# Side-chain preferences of a nanobody against a HicB family antitoxin

The target was a HicB family antitoxin from Lactobacillaceae, possibly one domain of the full protein, with the sequence: MVEKKSGNIALRIDPELHEKITRLAAADQRSVNSYITKVLEKNVENSSFEDRQFVGTTVPGRKINDKNGLVDVSGIYYRYLIEDNQKVDKTANYVILEASGNVLTLRKIEETN

The starting binder was a nanobody (VHH) of 121 residues: QVQLVESGGGLVQAGGSLRLSCAASGFTSSDYLAAWYRQAPGKEREWVAAILPDGSRTRYADSVKGRFTISRDNAKNTVYLQMNSLKPEDTAVYYCNVILLLPSGRSYRYWGQGTQVTVSA

Computed backbone of the complex, before any changes:
């Protein structure tokens, strides 16, 4: 008889990491458990990882929240990096140059009209 | 001056294939992101596909994944879109888009004039 795994996992992590996860979950209006589950799901899906790759697409600056360090891409929140820590221009568009885990590297686009 | 010129559009029956080309001129660098967008009558312009400067990664809109392939030939400074298994809903003007990545960290977007693709039932 093969035992079915329970949905319960005991996890011990650094208190500093725990505090950070708690703050991130609160910012995302989620329980800590829900936030951890979301992170795990994104990291264990190999085939859909490539399908979620956003390189070469555009994100409006208004979707970048410089107060919490997250960018909203179709209702899913990612961390972001902008070259040289430049301020977010909410009126511009940004191109996704790279996606690694939950971090999107963004660069401001200069429109030529 | 930067110029993007699309070609290869036309009329094709459903299930058919077309290959679009975008010839870029006015710059010699291959350090640019390239993309195809399309705009059907009465609709907003939508992203279709994109490719990194070195061709190492490609991305596609869900509506075209598995049917369209973006590629580039950096020696010819040309970007391609191979469109297979075409459907009437693929009917649109297709636009080439380049985001030129300068060493300074500045990036500039350029658009082509577009090429019409019409897919008949």
């Amino acid at each position: 008889m093969v035992e079915k795994k329970s949905g319960n996992i005991a996890l011990r992590i650094d208190p500093e990491l725990h505090e950070k996860i708690t703050r991130l979950a609160a910012a995302d209006q989620r329980s800590v458990n829900s936030y951890i589950t979301k992170v795990l799901e994104k990291n264990v899906e190999n085939s859909s990882f490539e399908d979620r790759q956003f390189v070469g697409t555009t994100v409006p600056g208004r979707k970048i929240n410089d107060k919490n360090g997250l960018v909203d891409v179709s209702g899913i929140y990612y961390r972001y990096l902008i070259e040289d820590n430049q301020k977010v221009d909410k009126t511009a568009n940004y191109v996704i140059l790279e996606a690694s885990g939950n971090v999107l590297t963004l660069r401001k686009i200069e429109e030529t009209n | 001056q930067v110029q993007l010129v699309e070609s290869g559009g036309g009329l094709v029956q459903a299930g058919g294939s077309l290959r679009l080309s975008c010839a870029a001129s006015g710059f010699t660098s291959s350090d640019y992101l390239a993309a195809w967008y399309r705009q059907a009558p009465g609709k907003e312009r939508e992203w279709v596909a994109a490719i990194l400067p070195d061709g190492s990664r490609t991305r596609y809109a869900d509506s075209v994944k598995g049917r369209f392939t973006i590629s580039r030939d950096n020696a010819k400074n040309t970007v391609y879109l191979q469109m297979n298994s075409l459907k009437p809903e693929d009917t649109a003007v297709y636009y080439c888009n380049v985001i030129l990545l300068l060493p300074s960290g500045r990036s500039y977007r350029y658009w082509g004039q577009g090429t019409q693709v019409t897919v008949s039932a």

Residues are numbered sequentially along each chain, not by an antibody scheme. All structures and outcomes came from computed models of the interface, not from measurement.

In the starting model, binder CDR3 ran alongside target residues R107 to T112, pairing backbone to backbone with target E110. Binder L33, I99 and L101 covered a hydrophobic patch formed by target V95, L97 and I109, while CDR2 met the stretch from target E50 to V55. Each trial altered the best design so far, called the template.

## CDR3 and the target's C-terminal segment

In trial 1, Y110F was predicted to leave the binder neither tighter nor looser. Phenylalanine packed on target T112 as tyrosine had, suggesting that the hydroxyl contributed little. A salt bridge appeared between binder R57 and target E50, but the template was kept.

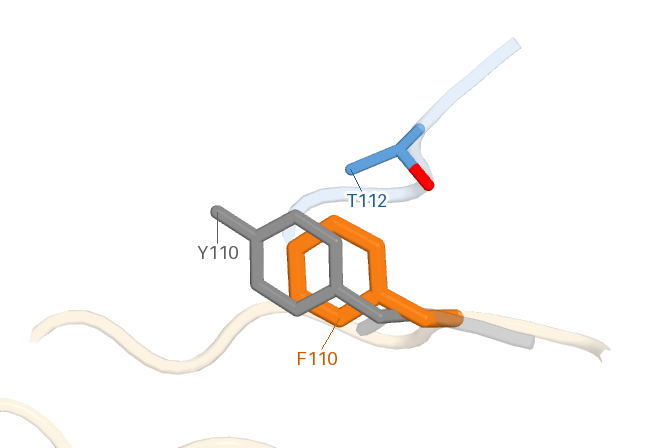
Y110F beside target T112, with the old side chain gray, the new one orange and target residues blue. The close-ups each come from a single predicted structure, whose polar contacts are dashed; a bond that most other predictions lack is treated as absent in the text.

Trial 2 combined R57N and S107H, and the modelled hold on the target loosened. Binder R57 had only grazed the target, whereas S107 had hydrogen-bonded to target R107 and paired with the backbone of target E110. The variant could not be placed reliably. Histidine may have crowded the paired backbones, although either substitution could have been responsible.

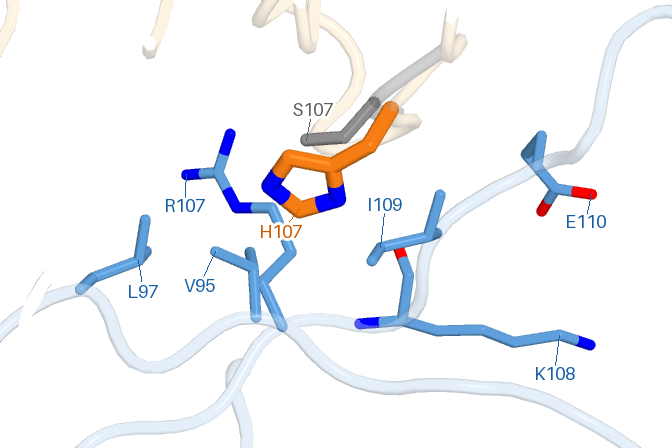
S107H near target R107, I109 and E110, with the variant laid onto the earlier design's pose.

Incorporating L102E and Y110N in trial 3 reduced predicted affinity. Binder L102 had lain at the margin of target R107, and Y110 had rested on target T112. Glutamate might have been expected to suit a nearby arginine, but no dependable complex emerged, and the earlier contacts did not explain why.

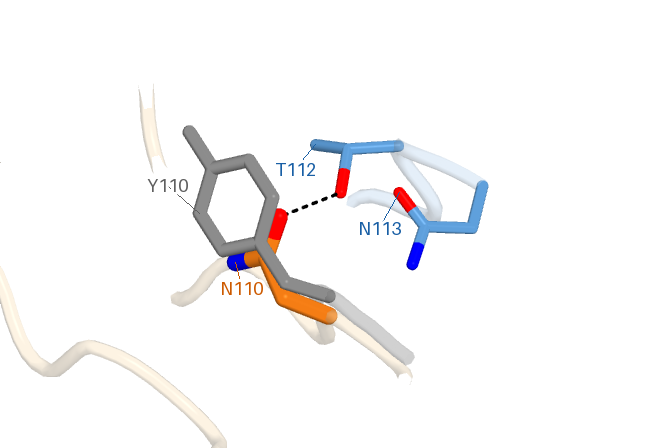
Y110N with target T112 and N113.

For I99M with R106Y, in trial 4, the prediction was a loss. Binder I99 had packed on target V95 and I109, and R106 had formed a salt bridge with target E110. The pair replaced a branched side chain with a flexible one and removed a charge, but the uncertain pose left their effects unresolved.

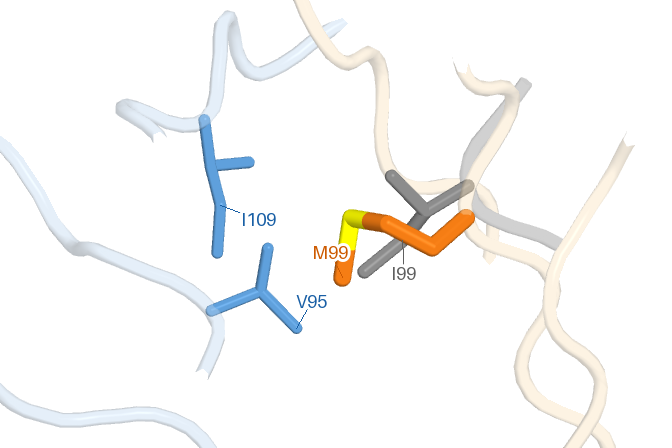
I99M with target V95 and I109.

## The arginines of CDR2 and CDR3

In trial 5, predicted binding by the R59M and R109T variant trailed that of the template. Binder R59 had hydrogen-bonded to the backbone of target E50, D51 and Q53, which a methionine side chain cannot do. Binder R109 had packed on target I109 and formed a salt bridge with target E111. Losing either arginine could explain why the model found no settled arrangement.

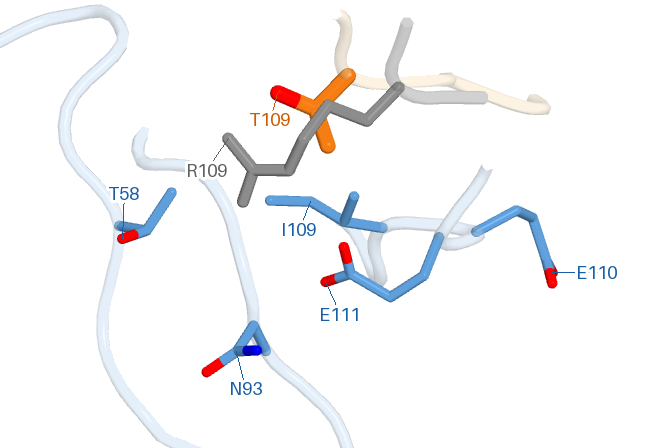
R109T near target I109, E110 and E111.

With I99V and R109Q swapped in for trial 6, the binder was computed to be weaker, and its position was doubtful. Valine offered less surface to target V95 and I109, and glutamine had no charge for target E111. Both losses were plausible causes, since the two binder residues had shared target I109 as a packing partner.

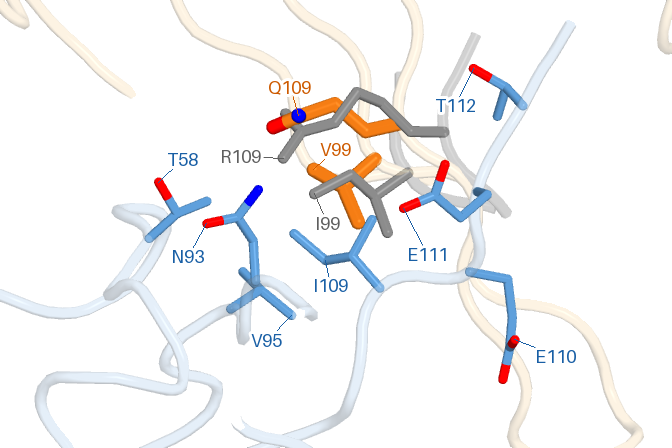
R109Q and I99V with target V95, I109 and E111.

Y108F together with R109Q, in trial 7, likely made a looser binder. Binder Y108 had packed on target E110 and T112. Phenylalanine retained the ring, but the hydroxyl and the neighbouring positive charge were removed together, and no trustworthy pose remained to show which mattered more.

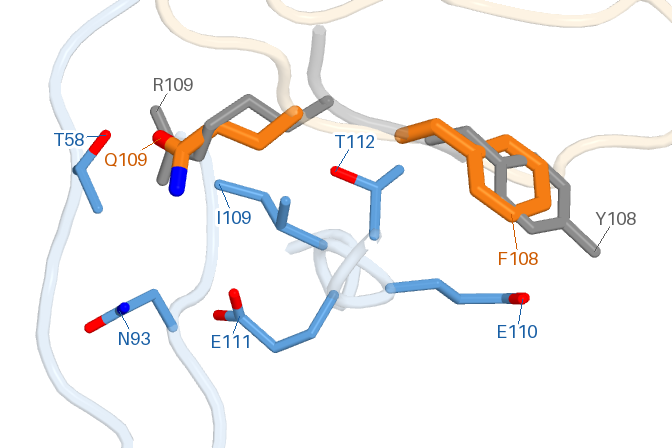
R109Q and Y108F with target I109, E110, E111 and T112.

## Around the tip of CDR3

Trial 8 introduced S107Y and Y110H, and the predicted grip slackened. Tyrosine put a large ring where serine had fitted against target R107, while histidine altered the ring facing target T112. Crowding at binder position 107 was again a reasonable inference, though the binding mode was too uncertain to confirm it.

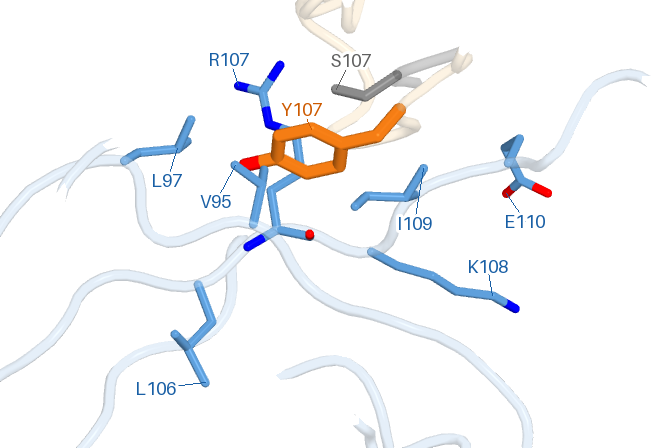
S107Y near target L97, R107 and I109, with the variant laid onto the earlier design's pose.

Incorporating R106H and S107E in trial 9 lowered the expected affinity. Histidine replaced the arginine that had bridged to target E110, and glutamate brought length and negative charge to the backbone pairing. The nearby target R107 was apparently insufficient compensation, and the complex was poorly defined. The starting design remained the template.

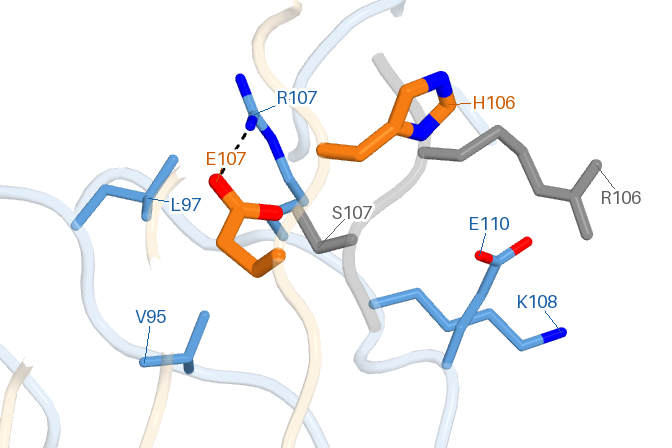
S107E and R106H with target R107, K108 and E110.

For G105Y with S107A, in trial 10, the prediction was a large gain. Binder G105 had scarcely reached the target, but tyrosine packed on target E83 and D84. Alanine gave up the serine's hydrogen bond to target R107 while keeping both the packing there and the backbone pairing with target E110. Binder R106 lost its salt bridge but gained a backbone hydrogen bond to target R107, and binder L33 left target V95. The added loop contact and the small residue at 107 may both have helped. This variant became the template.

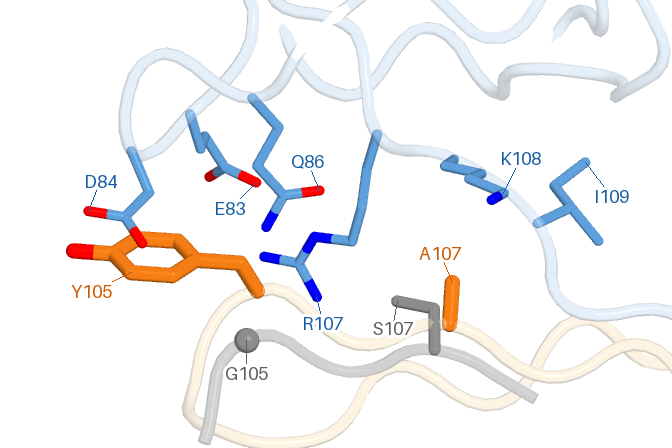
S107A and G105Y with target E83, D84 and R107.

In trial 11, modelled binding by the S56G and Y105N variant surpassed that of the template. Asparagine still packed on target E83 and now hydrogen-bonded to target D84, suggesting that a compact donor suited this acidic loop. Binder position 56 made no steady contact before or after, yet its neighbours shifted: L52 packed on target G56, and R59 bonded to the backbone of target V55. Binder L33 also regained target V95. Because glycine may have helped CDR2 settle, the credit could not be divided. Both substitutions were carried forward.

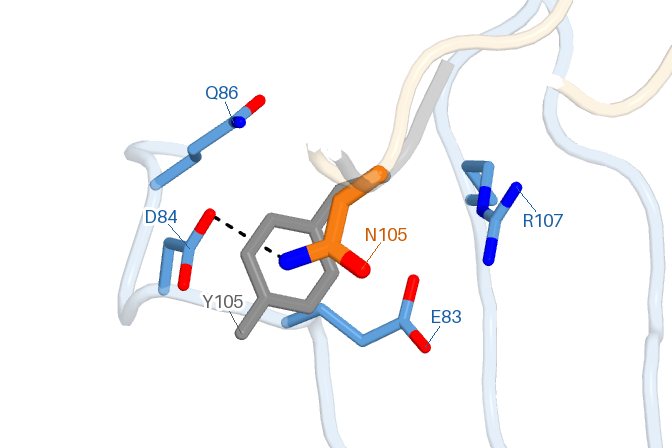
Y105N with target E83, D84 and R107.

## Across the three binding loops

With L33W and Y108E swapped in for trial 12, the binder was predicted to be much weaker. Tryptophan kept the leucine's contacts with target G56 and V95 and added target L97. Glutamate still packed on target E110 and T112, but placed its negative charge close to that of target E110. Repulsion was a likely cause, although the bulky tryptophan may also have disturbed the fit, and binder R59 lost its bond to target V55.

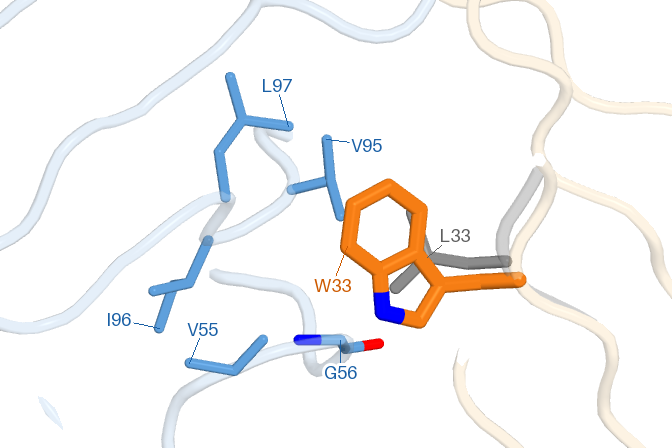
L33W with target V55, G56, V95 and L97.

Y108L with R109Q, in trial 13, likely made a far looser binder. Leucine reached target E110 but no longer T112. Glutamine retained packing on target I109 but lost the salt bridge to target E111 and the backbone pairing with target E110 and T112. CDR2 also shed contacts with target V55 and G56. Binder R106 recovered its salt bridge, apparently too little to offset the weakened pairing.

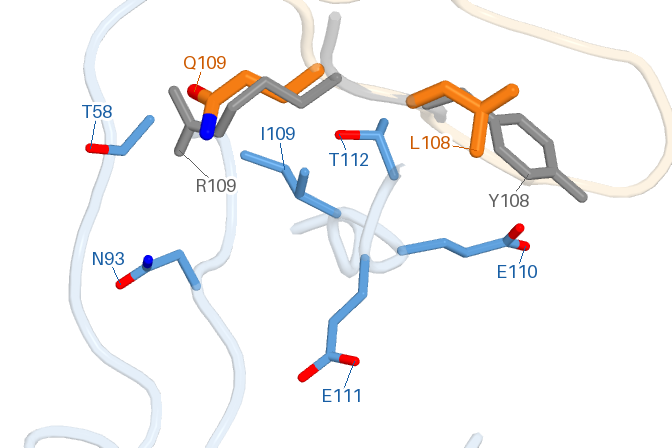
R109Q and Y108L with target I109, E110, E111 and T112.

Trial 14 introduced D31N, and the computed hold was about the same. Neither side chain touched the target consistently, which probably explained why the charge mattered so little. A backbone hydrogen bond appeared between binder L102 and target R107, but the substitution was not retained.

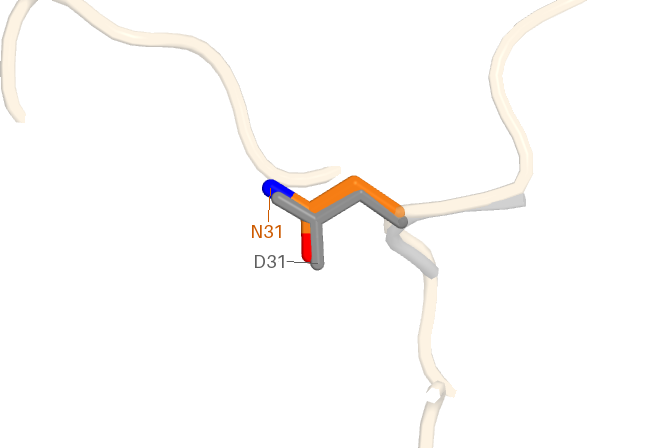
D31N, with no target residue close enough to be drawn.

Incorporating A107F and Y108N in trial 15 sharply reduced predicted affinity, and no credible placement was found. Phenylalanine enlarged a residue that had sat against target R107, while asparagine removed the ring lying across target E110 and T112. Every enlargement of binder position 107 had now accompanied a loss, consistent with limited room, although each had come with a second substitution.

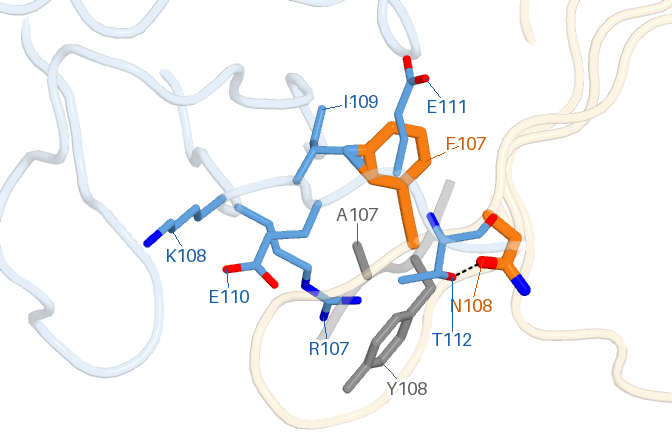
A107F and Y108N with target R107, I109, E110 and T112.

For R59D alone, in trial 16, the prediction was a large loss. Arginine had hydrogen-bonded to the backbone of target Q53 and V55, whereas aspartate kept only the contacts with Q53. A long, positive donor probably suits the backbone carbonyls here better than a short acid, a reading also consistent with the earlier loss involving methionine.

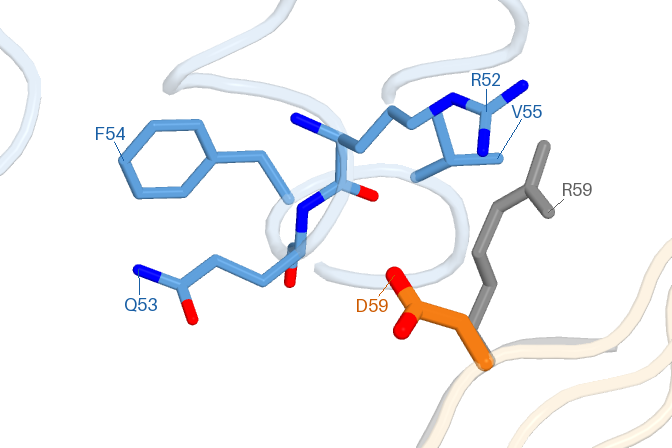
R59D with target R52, Q53 and V55, with the old binder laid onto the new pose.

## CDR3 beside target T112

In trial 17, predicted binding by the Y110T variant exceeded that of the template. Threonine exchanged the tyrosine's packing on target T112 for a hydrogen bond, and binder W111 gained a backbone hydrogen bond to target N113. A short hydroxyl-bearing side chain may have let the chains associate further along. Polarity alone was not clearly sufficient, since asparagine and histidine here had appeared in losing pairs. Y110T entered the template.

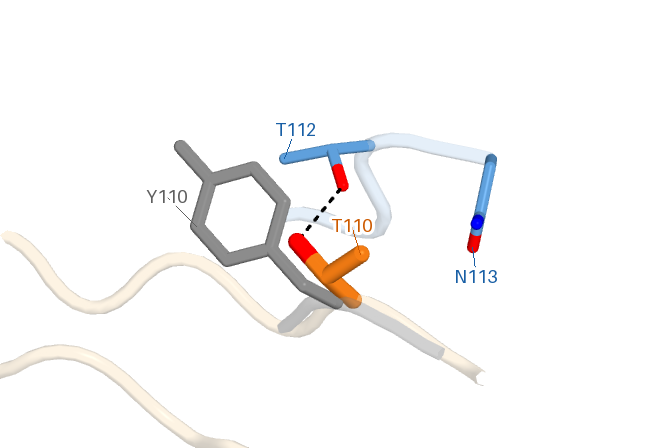
Y110T with target T112 and N113.

With Y108F swapped in alone for trial 18, the binder was modelled as weaker. Phenylalanine packed on target E110 and T112 just as tyrosine had, and binder R57 and R106 even gained salt bridges to target E98 and E110, respectively. The contacts therefore did not account for the loss, although the hydroxyl may suit these polar surroundings. Tyrosine was retained.

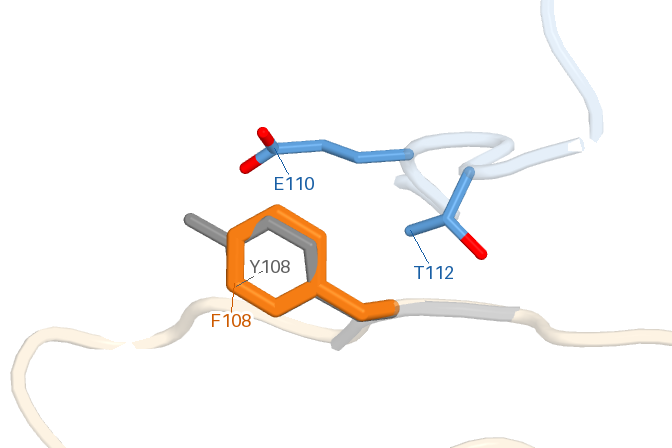
Y108F with target E110 and T112.

## What the target asks of a binder

The best design was that of trial 17, carrying S56G, G105N, S107A and Y110T. It was predicted to bind far better than the starting design, with a confidently modelled interface. Its sequence was: QVQLVESGGGLVQAGGSLRLSCAASGFTSSDYLAAWYRQAPGKEREWVAAILPDGGRTRYADSVKGRFTISRDNAKNTVYLQMNSLKPEDTAVYYCNVILLLPSNRAYRTWGQGTQVTVSA

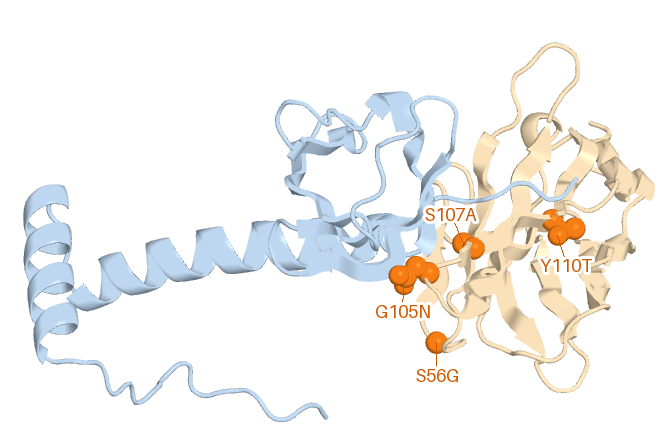
The whole final complex, with the target pale blue, the binder pale orange and side chains that differ from the start shown as orange spheres.

The predictions favored a CDR3 paired with the backbone of target E110 and T112. Along it, they preferred a small residue at binder position 107, tyrosine at 108, arginine at 109 facing target E111, and threonine at 110 bonding to target T112. Asparagine at binder position 105 extended the interface to target E83 and D84. In CDR2, they favored arginine at 59 against the backbone around target R52 to V55, while glycine at 56 was carried along without a test of its own. Binder L33, I99 and L101 supplied aliphatic cover for target V95, L97 and I109.

The clearest warnings, from single substitutions, were against aspartate at binder position 59 and phenylalanine at 108. Paired substitutions argued, less directly, against bulk at 107, an acid at 108 beside target E110, and loss of the arginine at 109. Additional salt bridges elsewhere did not reliably improve predicted binding, so the models favored preserving the backbone pairing and adding short, well-placed hydrogen-bonding side chains at its edges.